# Editing a minibinder against 5-formyltetrahydrofolate cyclo-ligase

The binder covered a surface of 5-formyltetrahydrofolate cyclo-ligase made of one face of the N-terminal helix and several neighbouring loops. The helix offered basic side chains among aliphatic ones, while the loops presented tyrosines, methionines and a pair of glutamates. All structures and outcomes here were computed, with effects on binding inferred from models of the complex rather than measured.

Target sequence: MKAEKVRLRKQIIEHMNSLSEEQYTTLSEQIAFSLYAQKEWVEAKTIGITLSMENEVNTYPIIEKAWEEGKKVVVPKCNKGTRTMSFRQINNFDQLETVYMNLREPIPGLTEEVNMDEIDLQIVPGVAYTERGERIGYGGGYYDRYLVHYKGKTLSLAYDFQMVKHIPVEPFDKNIEKIITEKGTLLTNKLV

Starting binder, 64 residues: MTRKERTLAQMLRPPGQVPEDYSPEVQALLRQAAEVFDSGIGKEEREKKMDAIADRVDEIIKKE

Predicted starting complex, target first:
């Protein structure tokens, strides 16, 4: 179980890192365009979203689009001591700091925390997903813990190759409600 | 970053806490990678160290 999850995670990460610049740009743009048509996006006034690393579905244009539409954008800052995340509003990319390598977080002194209840849509990151909305993250468990208490809408952005047939999941893991790939939109909960 | 270095960085994402579902040997290598990320050494030296760690991680995971 652990070994299977580890191998799957590494395989998908390697696939993401193998994308050409053209593939990366084209696929990210297709996924972003599809996102903007979603009811969850159109209706959201405050969105939670991560700052993508170079080879992940690119969230930077999505953040800019949210600002252009007048939405509030909140991004996570992790607290390693408590293994929790807070989401802090950013109004521009100058409010970010690099915490290591290409990972960025909001600068606490330049940003304000936004309560979980005020976030209409969480765009949840992951490495692999099933059509049922099961998810393997990067291994820190931060979103798994966060989603226990988060009551707003969730969706994930994924390349099609991040979709897999089955994932070794723990009982009680929260499923993502909607997954957007370059191939289309997947509704994971048919009886909500 | 090299492709190998990007892979290691994403195995440590987010905030440099080593996931417990890796084997102890892989966890130790990922801790070394986190230390290299935090060290402030030059780009070329960092890439060489990170690529070597990535190669070792890959070897271990293939056997597991």
């Amino acid at each position: 179980m652990k070994a299977e999850k580890v191998r799957l995670r590494k395989q998908i990460i390697e696939h993401m890192n193998s994308l050409s610049e053209e593939q990366y740009t084209t696929l990210s743009e297709q996924i972003a365009f599809s996102l903007y048509a979603q009811k969850e996006w159109v209706e959201a006034k405050t969105i939670g979203i991560t700052l993508s690393m170079e080879n992940e579905v690119n969230t930077y244009p999505i953040i800019e689009k949210a600002w252009e539409e007048g939405k509030k954008v909140v991004v996570p800052k992790c607290n390693k001591g408590t293994r929790t995340m807070s989401f802090r509003q950013i109004n521009n990319f100058d409010q970010l700091e690099t915490v290591y390598m290409n990972l960025r977080e909001p600068i606490p002194g330049l940003t304000e925390e936004v309560n979980m209840d005020e976030i209409d849509l969480q765009i949840v990151p992951g490495v692999a997903y099933t059509e049922r909305g099961e998810r393997i993250g990067y291994g820190g468990g931060y979103y798994d813990r966060y989603l226990v208490h988060y009551k707003g809408k969730t969706l994930s952005l994924a390349y099609d190759f991040q979709m897999v047939k089955h994932i070794p999941v723990e009982p009680f893991d929260k499923n993502i409600e909607k997954i957007i790939t370059e191939k289309g939109t997947l509704l994971t909960n048919k009886l909500v | 970053m090299t492709r190998k270095e990007r892979t290691l960085a994403q195995m440590l994402r987010p905030p440099g806490q080593v996931p417990e579902d890796y084997s102890p040997e892989v966890q130790a290598l990922l801790r070394q990678a986190a230390e290299v990320f935090d060290s402030g050494i030059g780009k070329e030296e960092r890439e060489k160290k990170m690529d070597a760690i990535a190669d070792r991680v890959d070897e271990i995971i293939k056997k597991e």

In the starting model, the binder's first and third helices lay against the target helix. The loop following the binder's first helix reached among the target loops, where binder Arg13 formed a salt bridge with target Glu56.

## p.Ala9Val

The edit p.Ala9Val, in the first helix, was predicted to strengthen binding. Alanine had only grazed target Met53, whereas valine rested against target Met101. Its two extra methyl groups probably closed a gap to that flexible, nonpolar side chain. This variant became the parent.

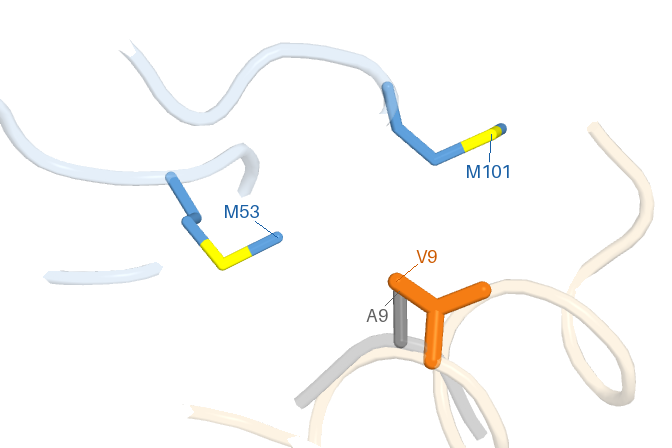
The p.Ala9Val site with target Met53 and Met101, showing the old side chain in gray, the new one in orange and target residues in blue. Each close-up shows one of several predicted models, with close polar atoms joined by dashes; the description keeps to bonds found in a majority of the models.

## p.Val9Met

Lengthening the same side chain with p.Val9Met left predicted binding about the same. Methionine kept the contact with target Met101 and also reached Tyr100, but the cost of ordering a flexible chain may have offset the added surface. Valine stayed.

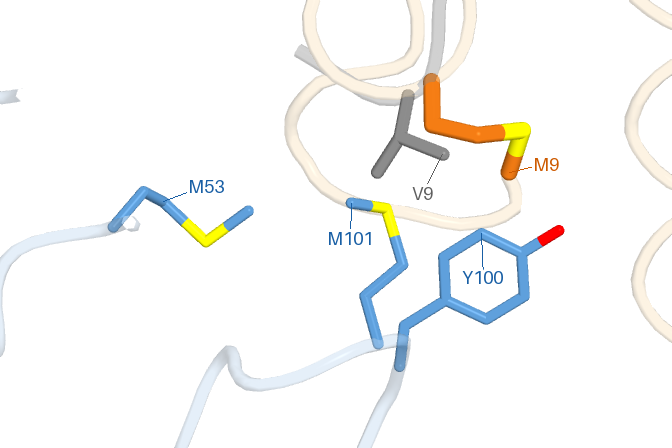
The p.Val9Met site with target Met53, Tyr100 and Met101.

## p.Ile61Leu

In the third helix, p.Ile61Leu weakened predicted binding. Isoleucine had lain across target Val6, Arg7 and Lys10, and leucine retained only Val6 and Lys10. Since the two residues are isomers, the loss pointed to shape: moving the branch apparently drew the side chain away from Arg7. The parent was kept.

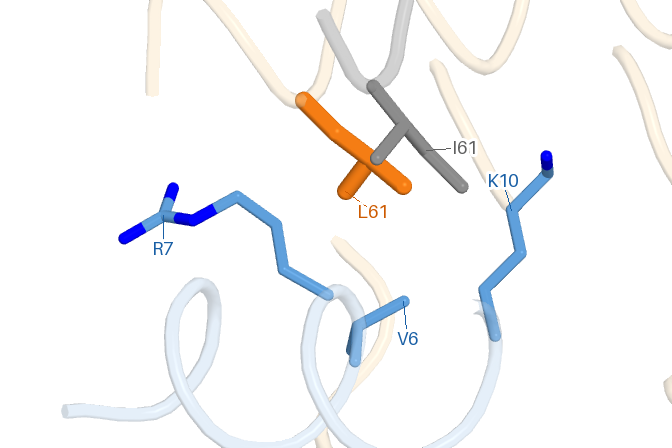
The p.Ile61Leu site with target Val6, Arg7 and Lys10.

## p.Pro14Phe

Binding was predicted to strengthen with p.Pro14Phe, in the binder loop. In the parent, proline had touched target Gly140 and Tyr142; phenylalanine settled among Tyr138, Tyr142 and Tyr143, a cluster that plausibly suited a larger hydrophobic group.

The neighbours adjusted too. Binder Leu12 met target Tyr100, binder Arg13 hydrogen-bonded to the backbone of target Leu51, and the binder's Pro15 backbone bonded to target Tyr142. Binder Arg6 and Gln10 lost polar contacts with target Glu54. The edit was carried forward.

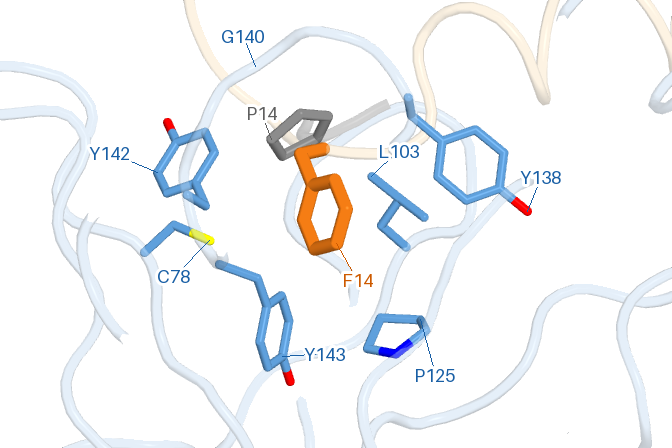
The p.Pro14Phe site with nearby target residues, including Tyr138, Gly140, Tyr142 and Tyr143.

## p.Phe14Ile

With p.Phe14Ile, predicted binding was essentially unchanged. Isoleucine held target Tyr138 and Tyr142 and exchanged Tyr143 for Gly140. Polar contacts were traded as well: binder Gln17 switched from target Arg83 to Tyr142, while binder Pro15 lost its bond to that tyrosine. An aromatic ring thus seemed dispensable if hydrophobic bulk remained. The parent retained phenylalanine.

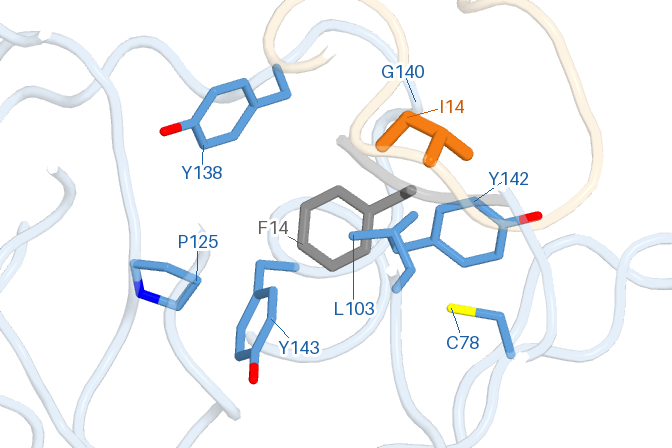
The p.Phe14Ile site with nearby target residues, including Tyr138, Gly140, Tyr142 and Tyr143.

## p.Leu12Tyr

At the start of the loop, p.Leu12Tyr was predicted to weaken binding greatly. Leucine had rested on target Tyr100 and Met101; tyrosine lay against Val99 and Tyr100, and the whole binder shifted. Its first helix gained contacts with that target loop, but binder Thr7 lost target Ile13 and Asn17, and binder Arg3 lost Ser18. Accommodating the ring may have pulled the binder from its seat on the target helix. Leucine stayed.

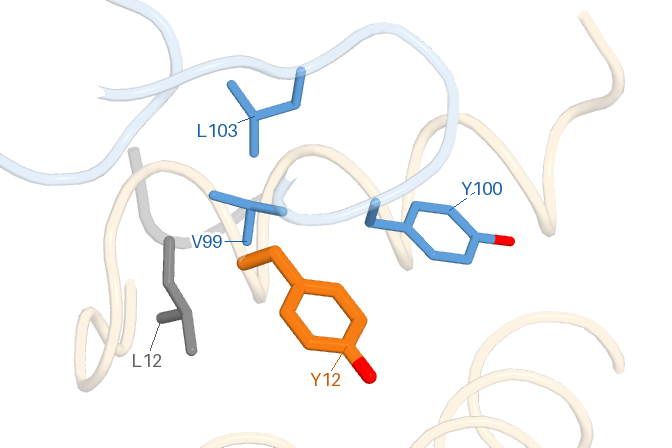
The p.Leu12Tyr site with target Val99, Tyr100 and Leu103, the old binder laid onto the new pose.

## p.Pro15Val

Weaker binding was predicted for the loop edit p.Pro15Val. Proline had nestled against target Cys78, Tyr100 and Leu103, with its backbone hydrogen-bonded to Tyr142, whereas valine made only glancing contacts. The proline ring probably supplied both a compact shape and a restrained backbone, which new contacts elsewhere did not make up for. The edit was dropped.

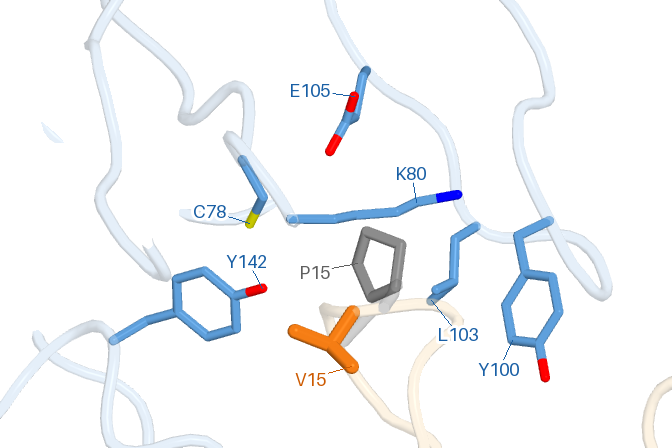
The p.Pro15Val site with nearby target residues, including Cys78, Tyr100, Leu103 and Tyr142.

## p.Val18Lys

Further along the loop, p.Val18Lys sharply weakened predicted binding. Both residues merely brushed target Arg83, and the nearby changes, lost packing by binder Leu12 and new backbone hydrogen bonds to target Tyr100, did not explain so large an effect. Charge repulsion or an altered loop conformation was possible. Valine was retained.

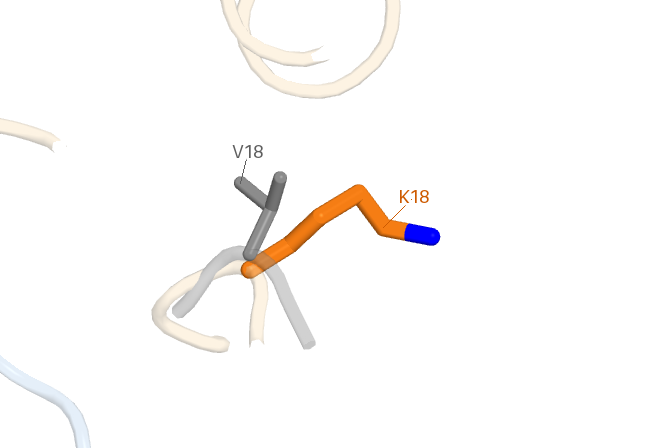
The p.Val18Lys site, with no target residue close enough to be drawn.

## p.Arg13Tyr

The loop edit p.Arg13Tyr was predicted to weaken binding severely. Arginine had paired with target Glu56, bonded to the Leu51 backbone and lain along Met53, Leu103 and Tyr138. Tyrosine kept only Tyr138, and binder Leu12 and Phe14 lost packing too. A rigid, neutral ring apparently could not replace a long chain that delivered positive charge and hydrogen-bond donors at its tip. Arginine remained.

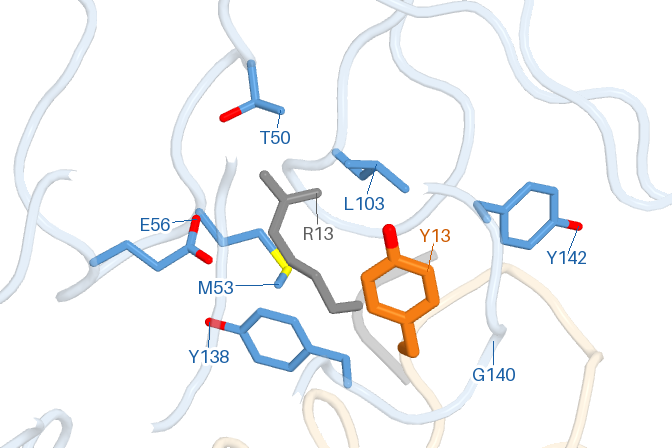
The p.Arg13Tyr site with nearby target residues, including Met53, Glu56, Leu103 and Tyr138.

## p.Ile61Met

Back in the third helix, p.Ile61Met strengthened predicted binding. Methionine covered the same target residues as isoleucine: Val6, Arg7 and Lys10. Elsewhere, binder Arg6 and Gln10 engaged target Glu54, while binder Leu12 and Asp58 lost some packing. The contacts alone did not settle the cause, but an unbranched chain may have fitted this patch more comfortably while preserving the Arg7 contact that leucine had lost. This variant became the parent.

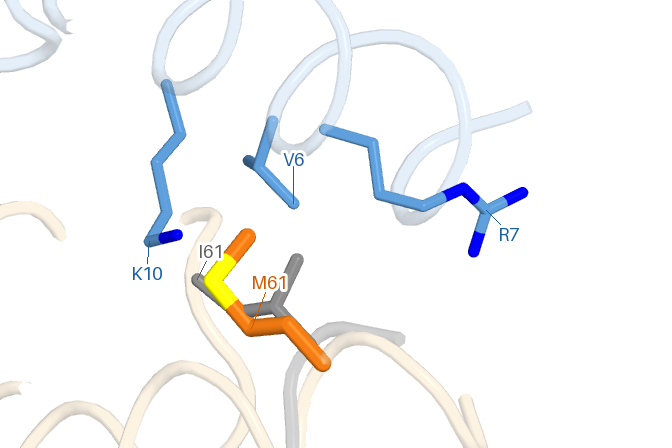
The p.Ile61Met site with target Val6, Arg7 and Lys10.

## p.Phe14Tyr

Adding a hydroxyl through p.Phe14Tyr made no appreciable difference to predicted binding. The ring stayed against target Tyr138 and Tyr142 and traded Tyr143 for Cys78. As with isoleucine, this loop position appeared to accept different bulky side chains, and phenylalanine was kept.

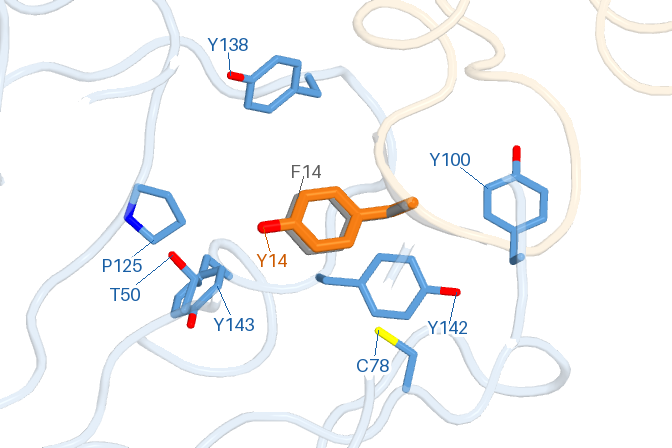
The p.Phe14Tyr site with nearby target residues, including Cys78, Tyr138, Tyr142 and Tyr143.

## p.Asp38Ala

Predicted binding held steady with p.Asp38Ala, in the second helix. Aspartate had only skimmed target Met101, and alanine made no consistent contact, so the carboxylate probably contributed little at this edge of the interface. The parent was unchanged.

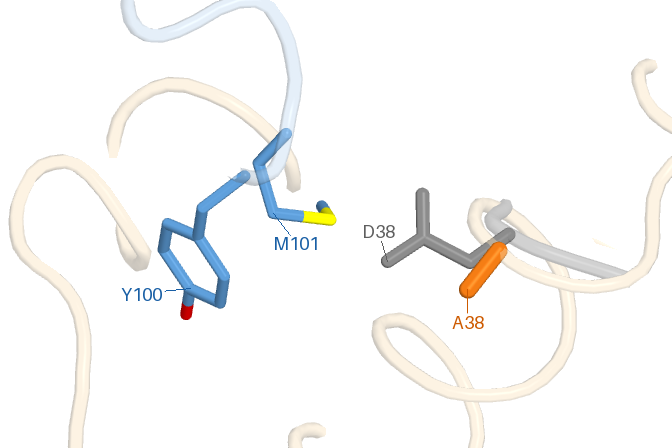
The p.Asp38Ala site with target Tyr100 and Met101.

## p.Met1Ile

At the binder's N terminus, p.Met1Ile was predicted to weaken binding. Methionine had leaned on target Glu54, which isoleucine scarcely reached, and binder Gln10 also lost its packing there. The shorter, branched chain may have covered this rim less well. Methionine stayed.

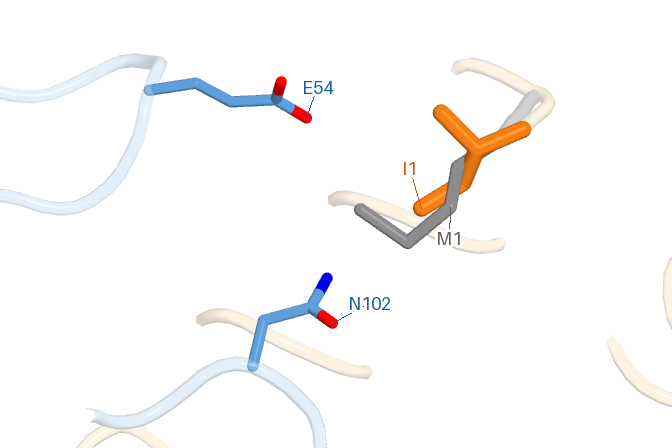
The p.Met1Ile site with target Glu54 and Asn102.

## p.Gly16Asp

The loop edit p.Gly16Asp weakened modelled binding. Glycine had sat just within reach of target Lys80 and Tyr142; aspartate pressed against Lys80 without forming a salt bridge. Despite gains elsewhere, binder Pro15 lost its backbone bond to target Tyr142, suggesting that glycine allowed a local geometry less accessible to aspartate. The edit was not kept.

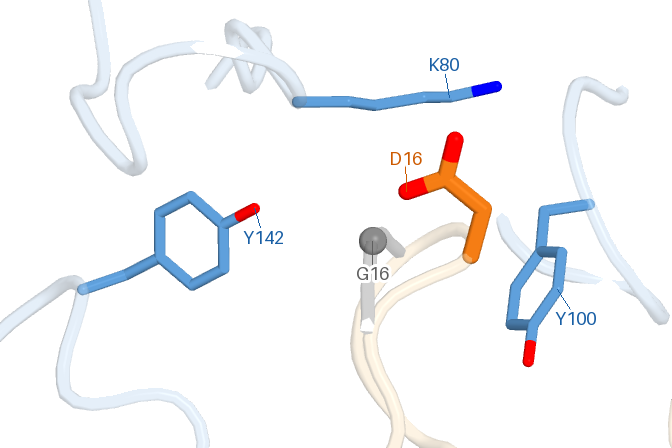
The p.Gly16Asp site with target Lys80, Tyr100 and Tyr142.

## p.Pro19Val

Much weaker binding was predicted for p.Pro19Val, also in the loop. Valine touched target Gly139 just as proline had, but binder Asp21 lost its salt bridge to target Lys5 and its contact with Val6, and binder Val57 parted from target Lys10. Proline probably mattered by shaping the backbone that presented later residues to the target helix. It was retained.

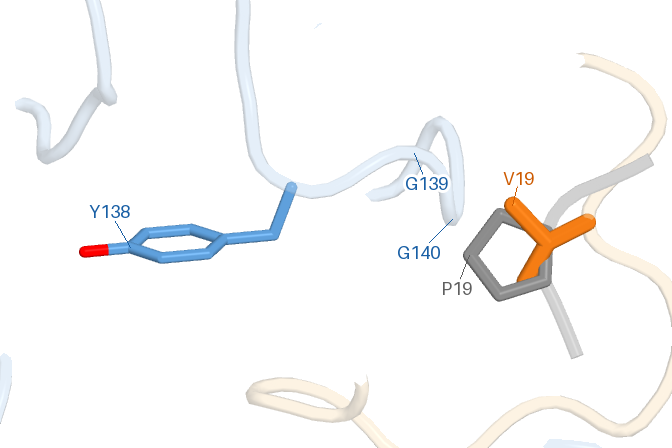
The p.Pro19Val site with target Tyr138, Gly139 and Gly140.

## p.Met11Phe

At the end of the first helix, p.Met11Phe was predicted to weaken binding greatly. Methionine had lain against target Lys10, whereas phenylalanine found no stable partner on the target. The binder shifted, gaining contacts around target Tyr100 and Met101 while losing others at Ile13, Ser18 and Glu54. The stiff ring may not have fitted where methionine could bend. The parent was kept.

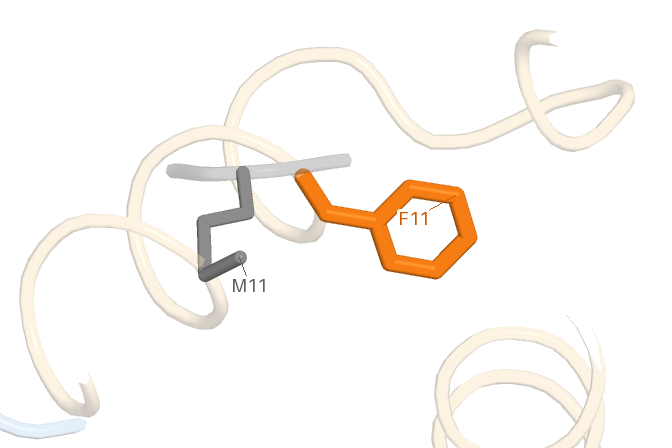
The p.Met11Phe site with the old binder laid onto the new pose and no target residue close enough to be drawn.

## p.Leu12Tyr alongside Met61

Repeated on the parent carrying Met61, p.Leu12Tyr weakened predicted binding, though less drastically than before. Leucine had touched target Met101, and tyrosine added Tyr100. The binder's second helix gained contacts with Met101, but binder Arg6 lost its salt bridge to target Glu54, and binder Tyr22 its hydrogen bond to target Arg9. In both backgrounds, more contact with this target loop seemed to come at the expense of anchors elsewhere. Leucine remained.

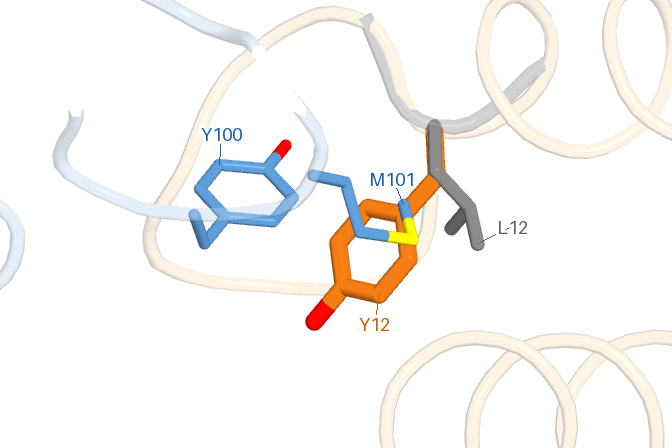
The p.Leu12Tyr site with target Tyr100 and Met101.

## The final design and what the target favored

The best design combined p.Ala9Val, p.Pro14Phe and p.Ile61Met. It was predicted to bind far more strongly than the starting design, and its interface was modelled with confidence.

Final sequence: MTRKERTLVQMLRFPGQVPEDYSPEVQALLRQAAEVFDSGIGKEEREKKMDAIADRVDEIMKKE

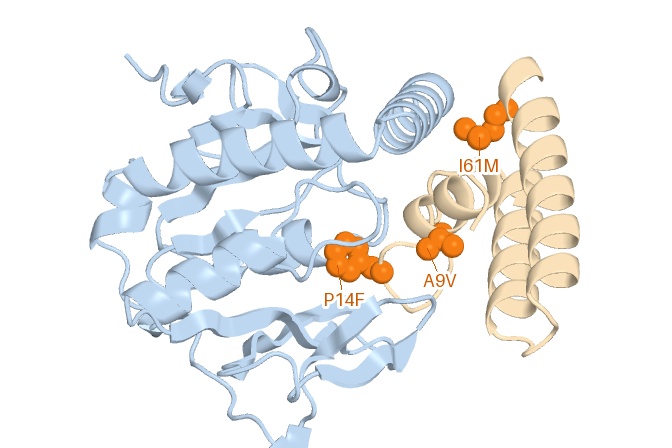
The final complex, with the target in pale blue, the binder in pale orange and the side chains that differ from the start as orange spheres.

The predictions favored a binder loop with Arg13 reaching target Glu56 and the Leu51 backbone, followed by a bulky, largely nonpolar residue against target Tyr138 and Tyr142. Phenylalanine, isoleucine and tyrosine served about equally at position 14. Binder Pro15, Gly16, Val18 and Pro19 were each preferred to the one replacement tried, possibly because they preserved the loop's shape.

Against the target helix, the models favored flexible methionines at binder positions 11 and 61, with Arg3 and Thr7 bonding to target Asn17, and binder Asp21 and Asp58 pairing with basic residues. At the rim, valine at position 9 sufficed to cover target Met101, and methionine was preferred to isoleucine at position 1.

The predictions argued against the aromatic replacements tried at binder positions 11 to 13, the charges introduced at 16 and 18, and leucine at 61. Extra contact around target Tyr100 and Met101 was disfavored whenever the binder gave up its hold on the target helix to gain it.